# Mutations in a nanobody designed against FeoA

The target was the iron transporter FeoA from Paraclostridium: MSVNKLSIGSSGIVDYIFGENDFTRRLLALGCIEGTKITVKKIAPLGDPIIVNFRGFDIALRKKEAEYIKIK

The starting nanobody, numbered sequentially along its chain, was: ELQLVESGGGLVQAGGSLTVSCAASGFTVSSVVMGWSRQAPGKERELVAAINSGGRTDYADTVKGRFTISRDNAKNTLYLQMNSLKPEDTAMYYCAKGSSRRGPEDDYWGQGTQVTVSG

This is the structural model for those sequences.
């Protein structure tokens, strides 16, 4: 399952990043990698953006971007 | 040390099927995330399928429902079954080892196998 399927306040452990593009490379550089705990902090009313936290970073993701982050 | 050898590519008619294989040595395919990427001339490389150590699979939307990734742990071999092939599936197909955590340098790729869909 991917991050966009988590409810607000839920956490998951990153399994891997499904994608090979500039955005996914930035996630890897920030330490969004296998084993990283990621928490959904907020979901905007239309389901986009999704605010997540990992390693102390709050990052706004579009729904499509959240789909790259696969959860164990 | 680590090696990935792709095979099984070829010329196939649109609507046809083909299976490509990746024989791995130097590690166990079931212990890591494995994947298939493809690159057509003039296009960026695209991850099309992945399978994790627990056997969960993920697919790019462009191939979902047509492609199936699998592995044979006894043979330490990864497969991609491609059905309902389209001309836009024409590409060099690469087997990849690793997690996204280390980036492409830790994601080893083989030499690739060419799939050409005419049609």
């Amino acid at each position: 399952m991917s991050v966009n399927k988590l409810s607000i306040g839920s956490s998951g452990i990153v399994d891997y990043i499904f994608g090979e593009n500039d955005f996914t490379r930035r996630l890897l550089a920030l330490g969004c990698i296998e084993g990283t705990k990621i928490t959904v902090k907020k979901i905007a009313p239309l389901g986009d953006p999704i605010i997540v936290n990992f390693r102390g970073f709050d990052i706004a993701l579009r729904k499509k971007e959240a789909e790259y982050i696969k959860i164990k | 040390e680590l090696q990935l050898v792709e095979s099984g590519g070829g010329l196939v008619q649109a609507g046809g099927s083909l299976t490509v294989s990746c024989a791995a040595s130097g590690f166990t395919v079931s212990s890591v995330v494995m994947g298939w990427s493809r690159q057509a001339p003039g296009k960026e490389r695209e991850l099309v399928a992945a399978i994790n150590s627990g056997g969960r699979t993920d697919y790019a939307d462009t191939v979902k429902g047509r492609f199936t990734i699998s592995r044979d742990n006894a043979k330490n071999t990864l497969y991609l079954q491609m059905n309902s092939l389209k001309p836009e599936d024409t590409a060099m197909y690469y087997c990849a080892k690793g997690s996204s955590r280390r980036g492409p340098e830790d994601d080893y790729w083989g030499q690739g196998t060419q799939v050409t869909v005419s049609g």

All structures and binding changes came from computational modelling of the interfaces, and none was measured.

## Round 1: Phe29, Ala33, Pro99 and Asp105

Phenylalanine in place of Val29, alanine in place of Val33, proline in place of Ser99 and aspartate in place of Glu105 together reduced the binder's predicted affinity. Only Val33 had made a steady contact, against target Tyr16. Shortening it may have cost that packing, but the variant could not be placed reliably, and no mutation was isolated.

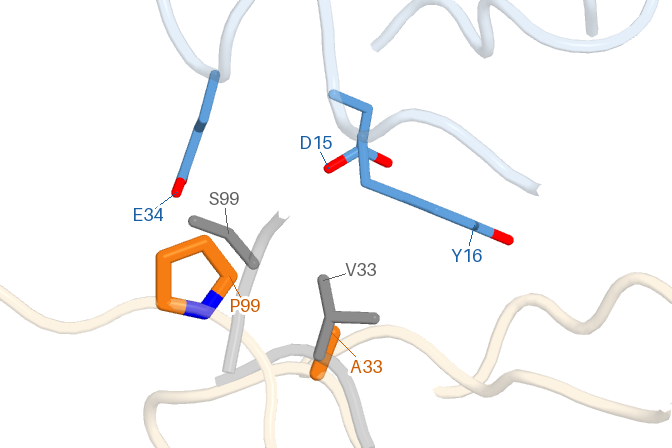
Pro99 and Ala33 overlaid on the earlier pose near target Asp15, Tyr16 and Glu34, with old side chains gray, new ones orange and target residues blue. Only one of the repeated predictions is pictured each time, with dashes for its possible hydrogen bonds; the description keeps to bonds found in a majority of the models.

## Round 2: Trp33, Ile56, Trp101 and Val103

With tryptophan in place of both Val33 and Arg101, isoleucine in place of Arg56 and valine in place of Gly103, the model expected binding to fall. Arg56 had formed a salt bridge with target Asp15 and a hydrogen bond to the backbone of target Ile71. Isoleucine's side chain could supply neither, although without a dependable structure the cause remained open.

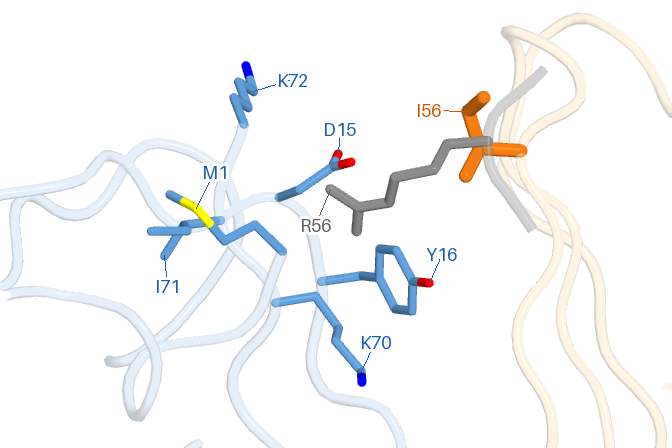
Isoleucine in place of Arg56, near target Asp15, Tyr16, Lys70 and Ile71.

## Round 3: Phe33, Tyr58, Arg99 and Met100

Under phenylalanine in place of Val33, tyrosine in place of Asp58, arginine in place of Ser99 and methionine in place of Ser100, predicted binding was impaired. Val33 and Asp58 had both met target Tyr16, while Ser100 had hydrogen-bonded to the backbone of target Ile17. Larger side chains may have crowded this surface, but the variant's placement was uncertain.

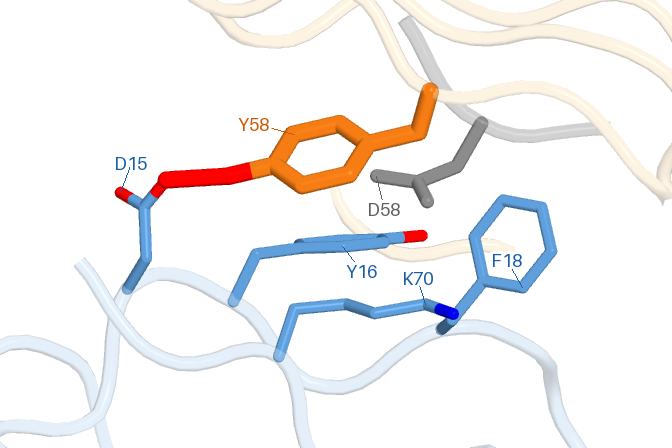
Tyrosine in place of Asp58, near target Asp15, Tyr16, Phe18 and Lys70.

## Round 4: Glu104 and Thr106

Glutamate in place of Pro104 with threonine in place of Asp106 was modelled as an affinity-reducing change. Neither original residue, both in the binder's CDR3 loop, had touched the target consistently. No convincing complex emerged, so contacts did not explain the loss.

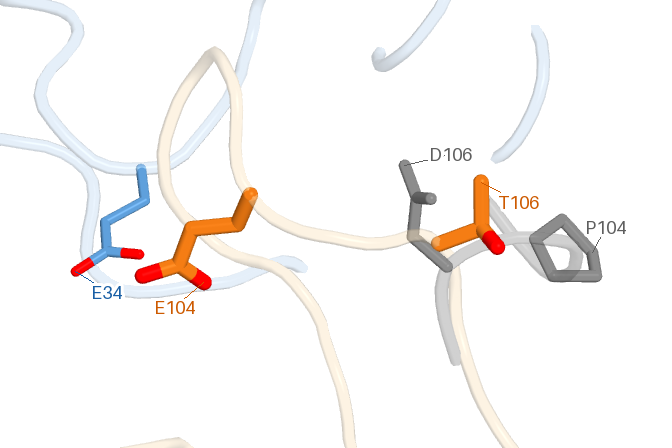
Glu104 and Thr106 overlaid on the earlier pose, with target Glu34.

## Round 5: Glu104

For glutamate in place of Pro104 alone, binding was expected to fall. Pro104 had no stable partner, and the variant found no reliable pose. Proline restricts the backbone, so its removal may have unsettled this particular version of CDR3.

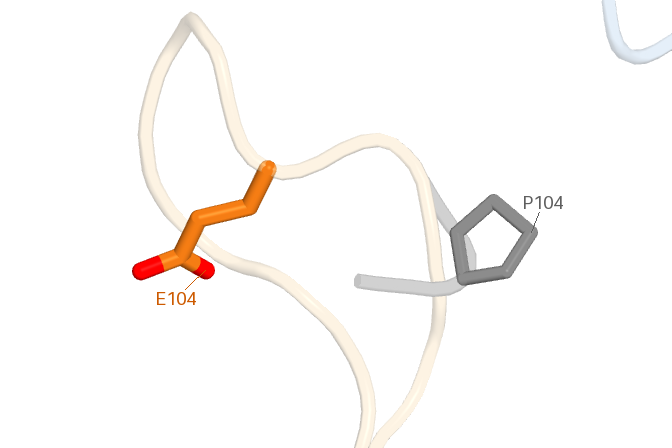
Glu104 overlaid on the earlier pose, with no target residue near enough to draw.

## Round 6: Ala33 and Pro99

Alanine in place of Val33 and proline in place of Ser99 impaired computed binding. Ser99 had lacked a steady contact, whereas Val33 in CDR1 had rested against target Tyr16. Losing two methyl groups beside that ring was a plausible cause, though the mutations were not separated and the pose was doubtful.

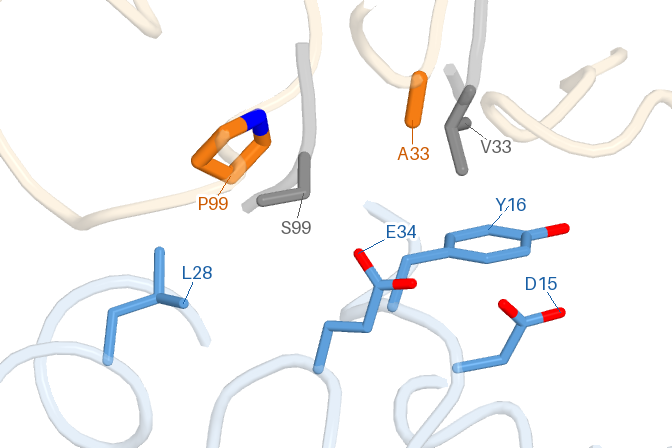
Ala33 and Pro99, with target Asp15, Tyr16, Leu28 and Glu34.

## Round 7: Lys33 and Phe100

Lysine in place of Val33 with phenylalanine in place of Ser100 lowered predicted affinity. Lysine brought charge to a position that had packed against target Tyr16, and phenylalanine replaced a small polar neighbour of target Ile17. Either could have interfered, but the model did not settle on a complex.

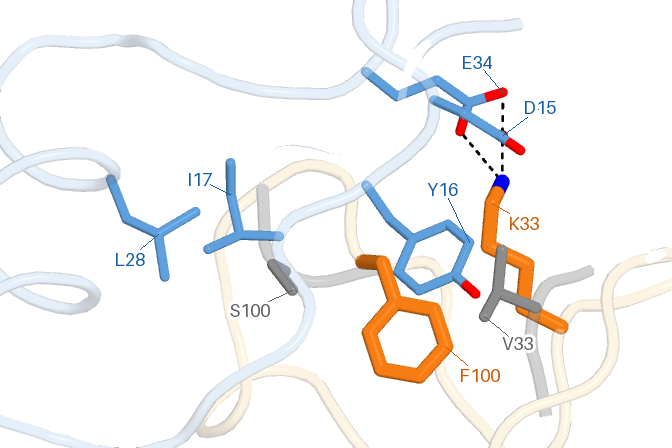
Lys33 and Phe100, with target Asp15, Tyr16, Ile17, Leu28 and Glu34.

## Round 8: Tyr58

With only tyrosine in place of Asp58, the model expected binding to weaken. This CDR2 aspartate had packed against target Tyr16, Phe18 and Lys70, hydrogen-bonding to the first and forming a salt bridge with the last. The variant had no trustworthy pose, suggesting that a bulky neutral ring could not stand in for the compact carboxylate.

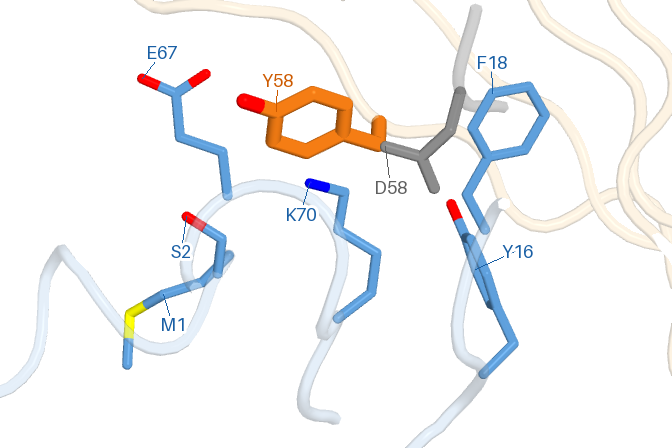
Tyrosine in place of Asp58, near target Tyr16, Phe18, Glu67 and Lys70.

## Round 9: Ile98 and Asp105

Under isoleucine in place of Gly98 and aspartate in place of Glu105, predicted binding was greatly improved. Gly98 had made no steady contact, whereas Ile98 grazed target Tyr16 and Ile17. Position 105 remained without a regular partner, and binder Ser100 gained a backbone-to-backbone hydrogen bond with target Glu34.

Exchanging flexible glycine for a branched hydrophobic residue may have organised CDR3, although neither mutation could be credited alone. Both were carried forward in the best design so far.

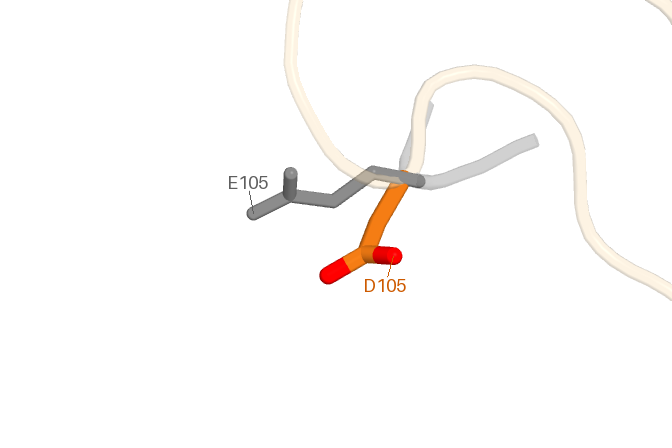
Aspartate in place of Glu105, with no target residue near enough to draw.

## Round 10: Phe29, Pro99, Thr106 and Ala107

Phenylalanine in place of Val29, proline in place of Ser99, threonine in place of Asp106 and alanine in place of Asp107 together enhanced predicted affinity. None of these positions had held a steady contact, and afterwards only Pro99 brushed the target, at Leu28. So light a touch explained little, though a stiffer, less acidic CDR3 may have helped. All four mutations were kept.

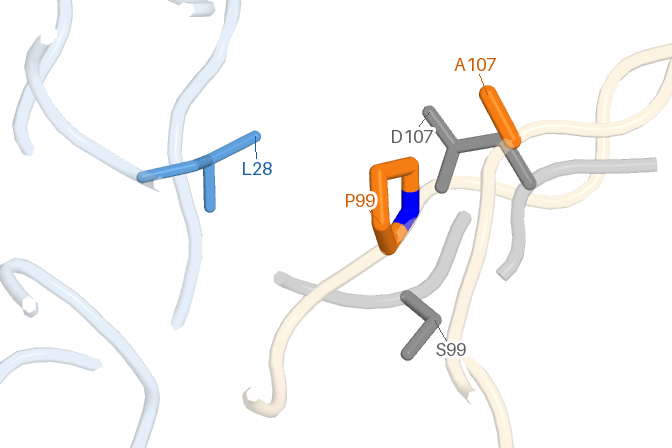
Pro99 and Ala107, with target Leu28.

## Round 11: Ile56 and Asn102

For isoleucine in place of Arg56 and asparagine in place of Arg102, binding was expected to fall below that of the best design so far. Asn102 removed a positive charge near target Arg55 and lightly touched target Leu28, Gly31 and Ile33. Ile56, however, gave up the bonds to target Asp15 and Ile71. That loss probably outweighed any relief of repulsion, and the pair was dropped.

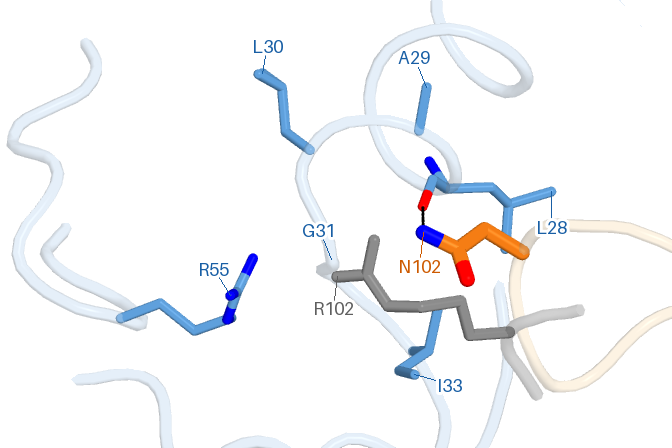
Asparagine in place of Arg102, near target Leu28, Gly31, Ile33 and Arg55.

## Round 12: Met33 and Val101

Under methionine in place of Val33 and valine in place of Arg101, modelled binding was severely impaired. In the best design so far, Arg101 formed a salt bridge with target Glu34, which valine could not reproduce. Methionine may also have fitted poorly against target Tyr16, but the complex was too uncertain to show this.

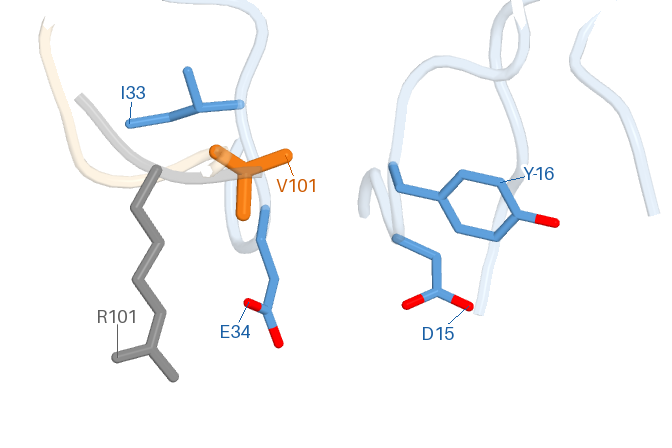
Valine in place of Arg101, with target Asp15, Tyr16, Ile33 and Glu34.

## Round 13: Ile101

Isoleucine in place of Arg101 alone was predicted to be a strongly affinity-reducing change. Isoleucine lay against target Glu34 and Gly35, but the salt bridge was gone, as was the hydrogen bond from binder Arg56 to target Ile71. Hydrophobic packing was apparently a poor substitute for charge pairing at this acidic site.

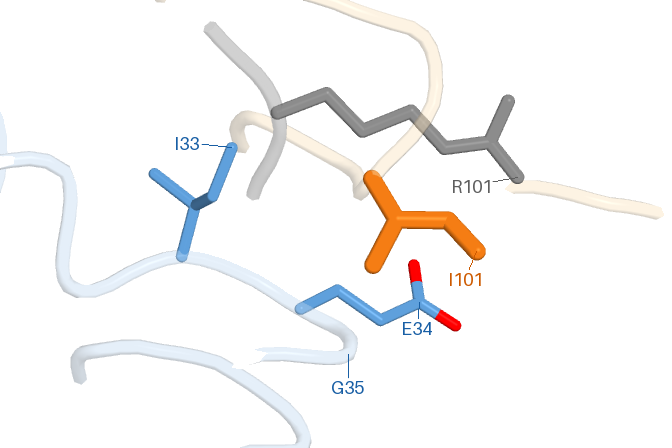
Isoleucine in place of Arg101, near target Ile33, Glu34 and Gly35.

## Round 14: Glu104

For glutamate in place of Pro104, the model expected binding to rise, and the mutation was kept. Where proline had made no steady contact, glutamate only skimmed target Leu28, but its neighbours shifted. Binder Ile98 now packed against target Tyr16, binder Arg102 met target Gly31, and binder Gly103 formed a backbone hydrogen bond with target Leu28. In exchange, binder Leu47 lost its packing against target Glu20, and binder Arg56 and Ser100 lost their hydrogen bonds to target Ile71 and Glu34, respectively.

The same mutation had been unfavourable in round 5, so its benefit probably depended on the mutations accumulated since, most of them in CDR3.

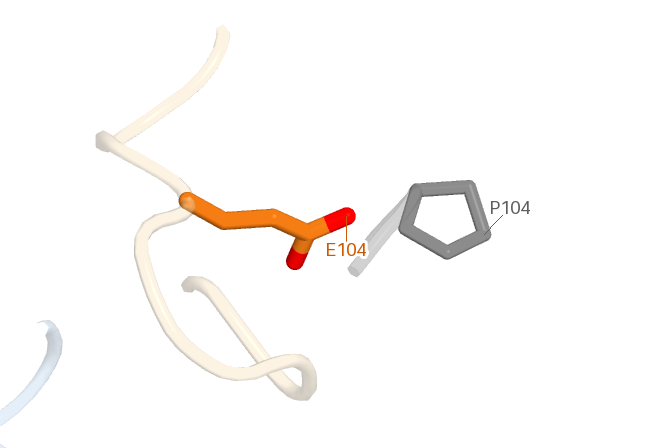
Glutamate in place of Pro104, with the old binder overlaid on the new pose and no target residue near enough to draw.

## Round 15: His99

With histidine in place of Pro99, predicted binding was impaired. Proline by then sat against target Leu28, which histidine scarcely reached. The three contacts gained by binder Ile98, Arg102 and Gly103 in round 14 disappeared, although binder Ser100 packed against target Tyr16 and recovered its bond to target Glu34. Proline seemed to support the shape of the whole loop, and it stayed.

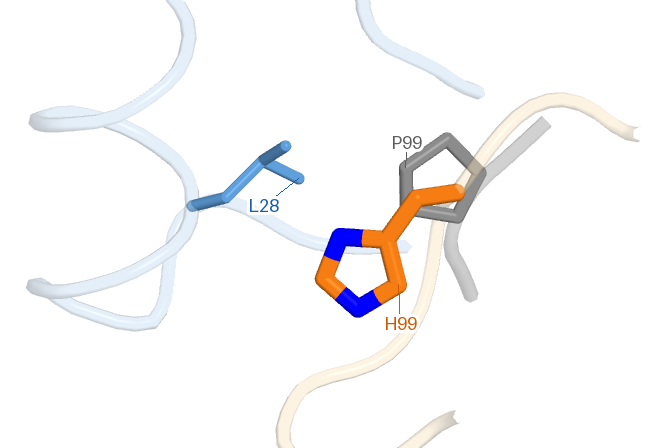
Histidine in place of Pro99, beside target Leu28.

## Round 16: Ser50 and Val59

Serine in place of Ala50 with valine in place of Tyr59 sharply reduced computed affinity. In CDR2, Ala50 had nestled against target Tyr16 and Phe18, while Tyr59 had just reached the latter. A hydroxyl may have suited those rings poorly, or Tyr59 may have supported the loop. The variant could not be positioned confidently, and neither explanation was tested alone.

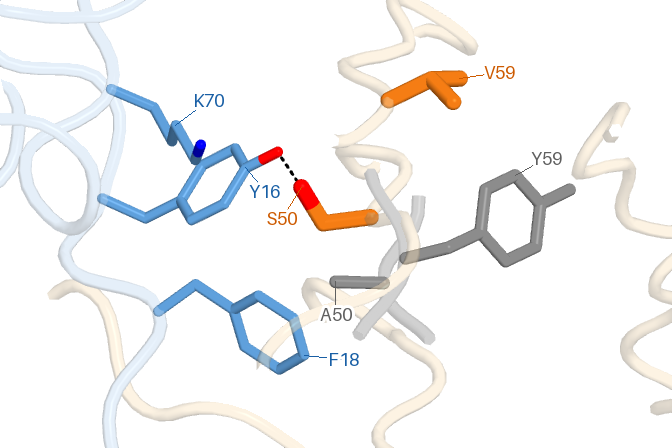
Ser50 and Val59, with target Tyr16, Phe18 and Lys70.

## What the predictions favoured

The best design overall came from round 14 and was predicted to bind far better than the start: ELQLVESGGGLVQAGGSLTVSCAASGFTFSSVVMGWSRQAPGKERELVAAINSGGRTDYADTVKGRFTISRDNAKNTLYLQMNSLKPEDTAMYYCAKIPSRRGEDTAYWGQGTQVTVSG

It carried Phe29, Ile98, Pro99, Glu104, Asp105, Thr106 and Ala107, and its interface was modelled with confidence.

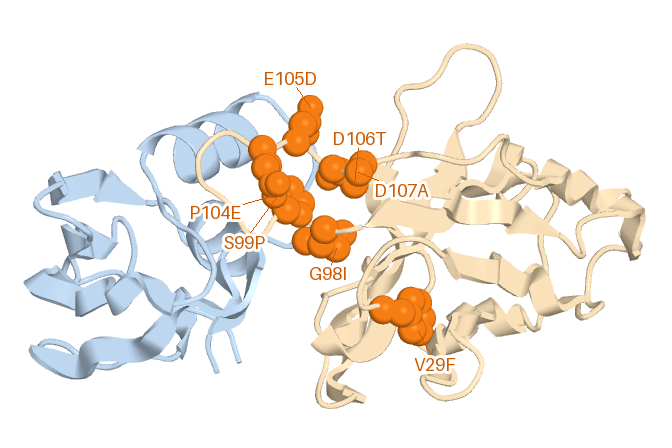
The final complex, with the target pale blue, the binder pale orange and the mutated side chains as orange spheres.

The predictions favoured aliphatic side chains around the target's aromatic Tyr16 and Phe18, supplied by binder Val33, Leu47, Ala50 and Ile98. Polar partners bordered this patch: binder Asn52 and Arg56 engaged target Asp15, and binder Asp58 paired with target Tyr16 and Lys70.

In CDR3, they favoured Pro99 and the Gly103 backbone against target Leu28, with Arg102 reaching target Ala29 and Gly31 despite nearby target Arg55. The final loop also paired acidic Asp105 with target Arg25 and set Thr106 and Tyr108 against target Glu20, though these contacts were not tested individually. Arginine was preferred to isoleucine at position 101, even though its salt bridge was not among the final contacts.

The predictions argued against trading the binder's charged partners for hydrophobic residues, replacing Pro99 with histidine, or altering Ala50 and Tyr59 together. Every variant that changed Val33 also fared worse, although always alongside other mutations. CDR3 mutations were best judged in context, since one disfavoured in the starting loop became useful once its neighbours had changed.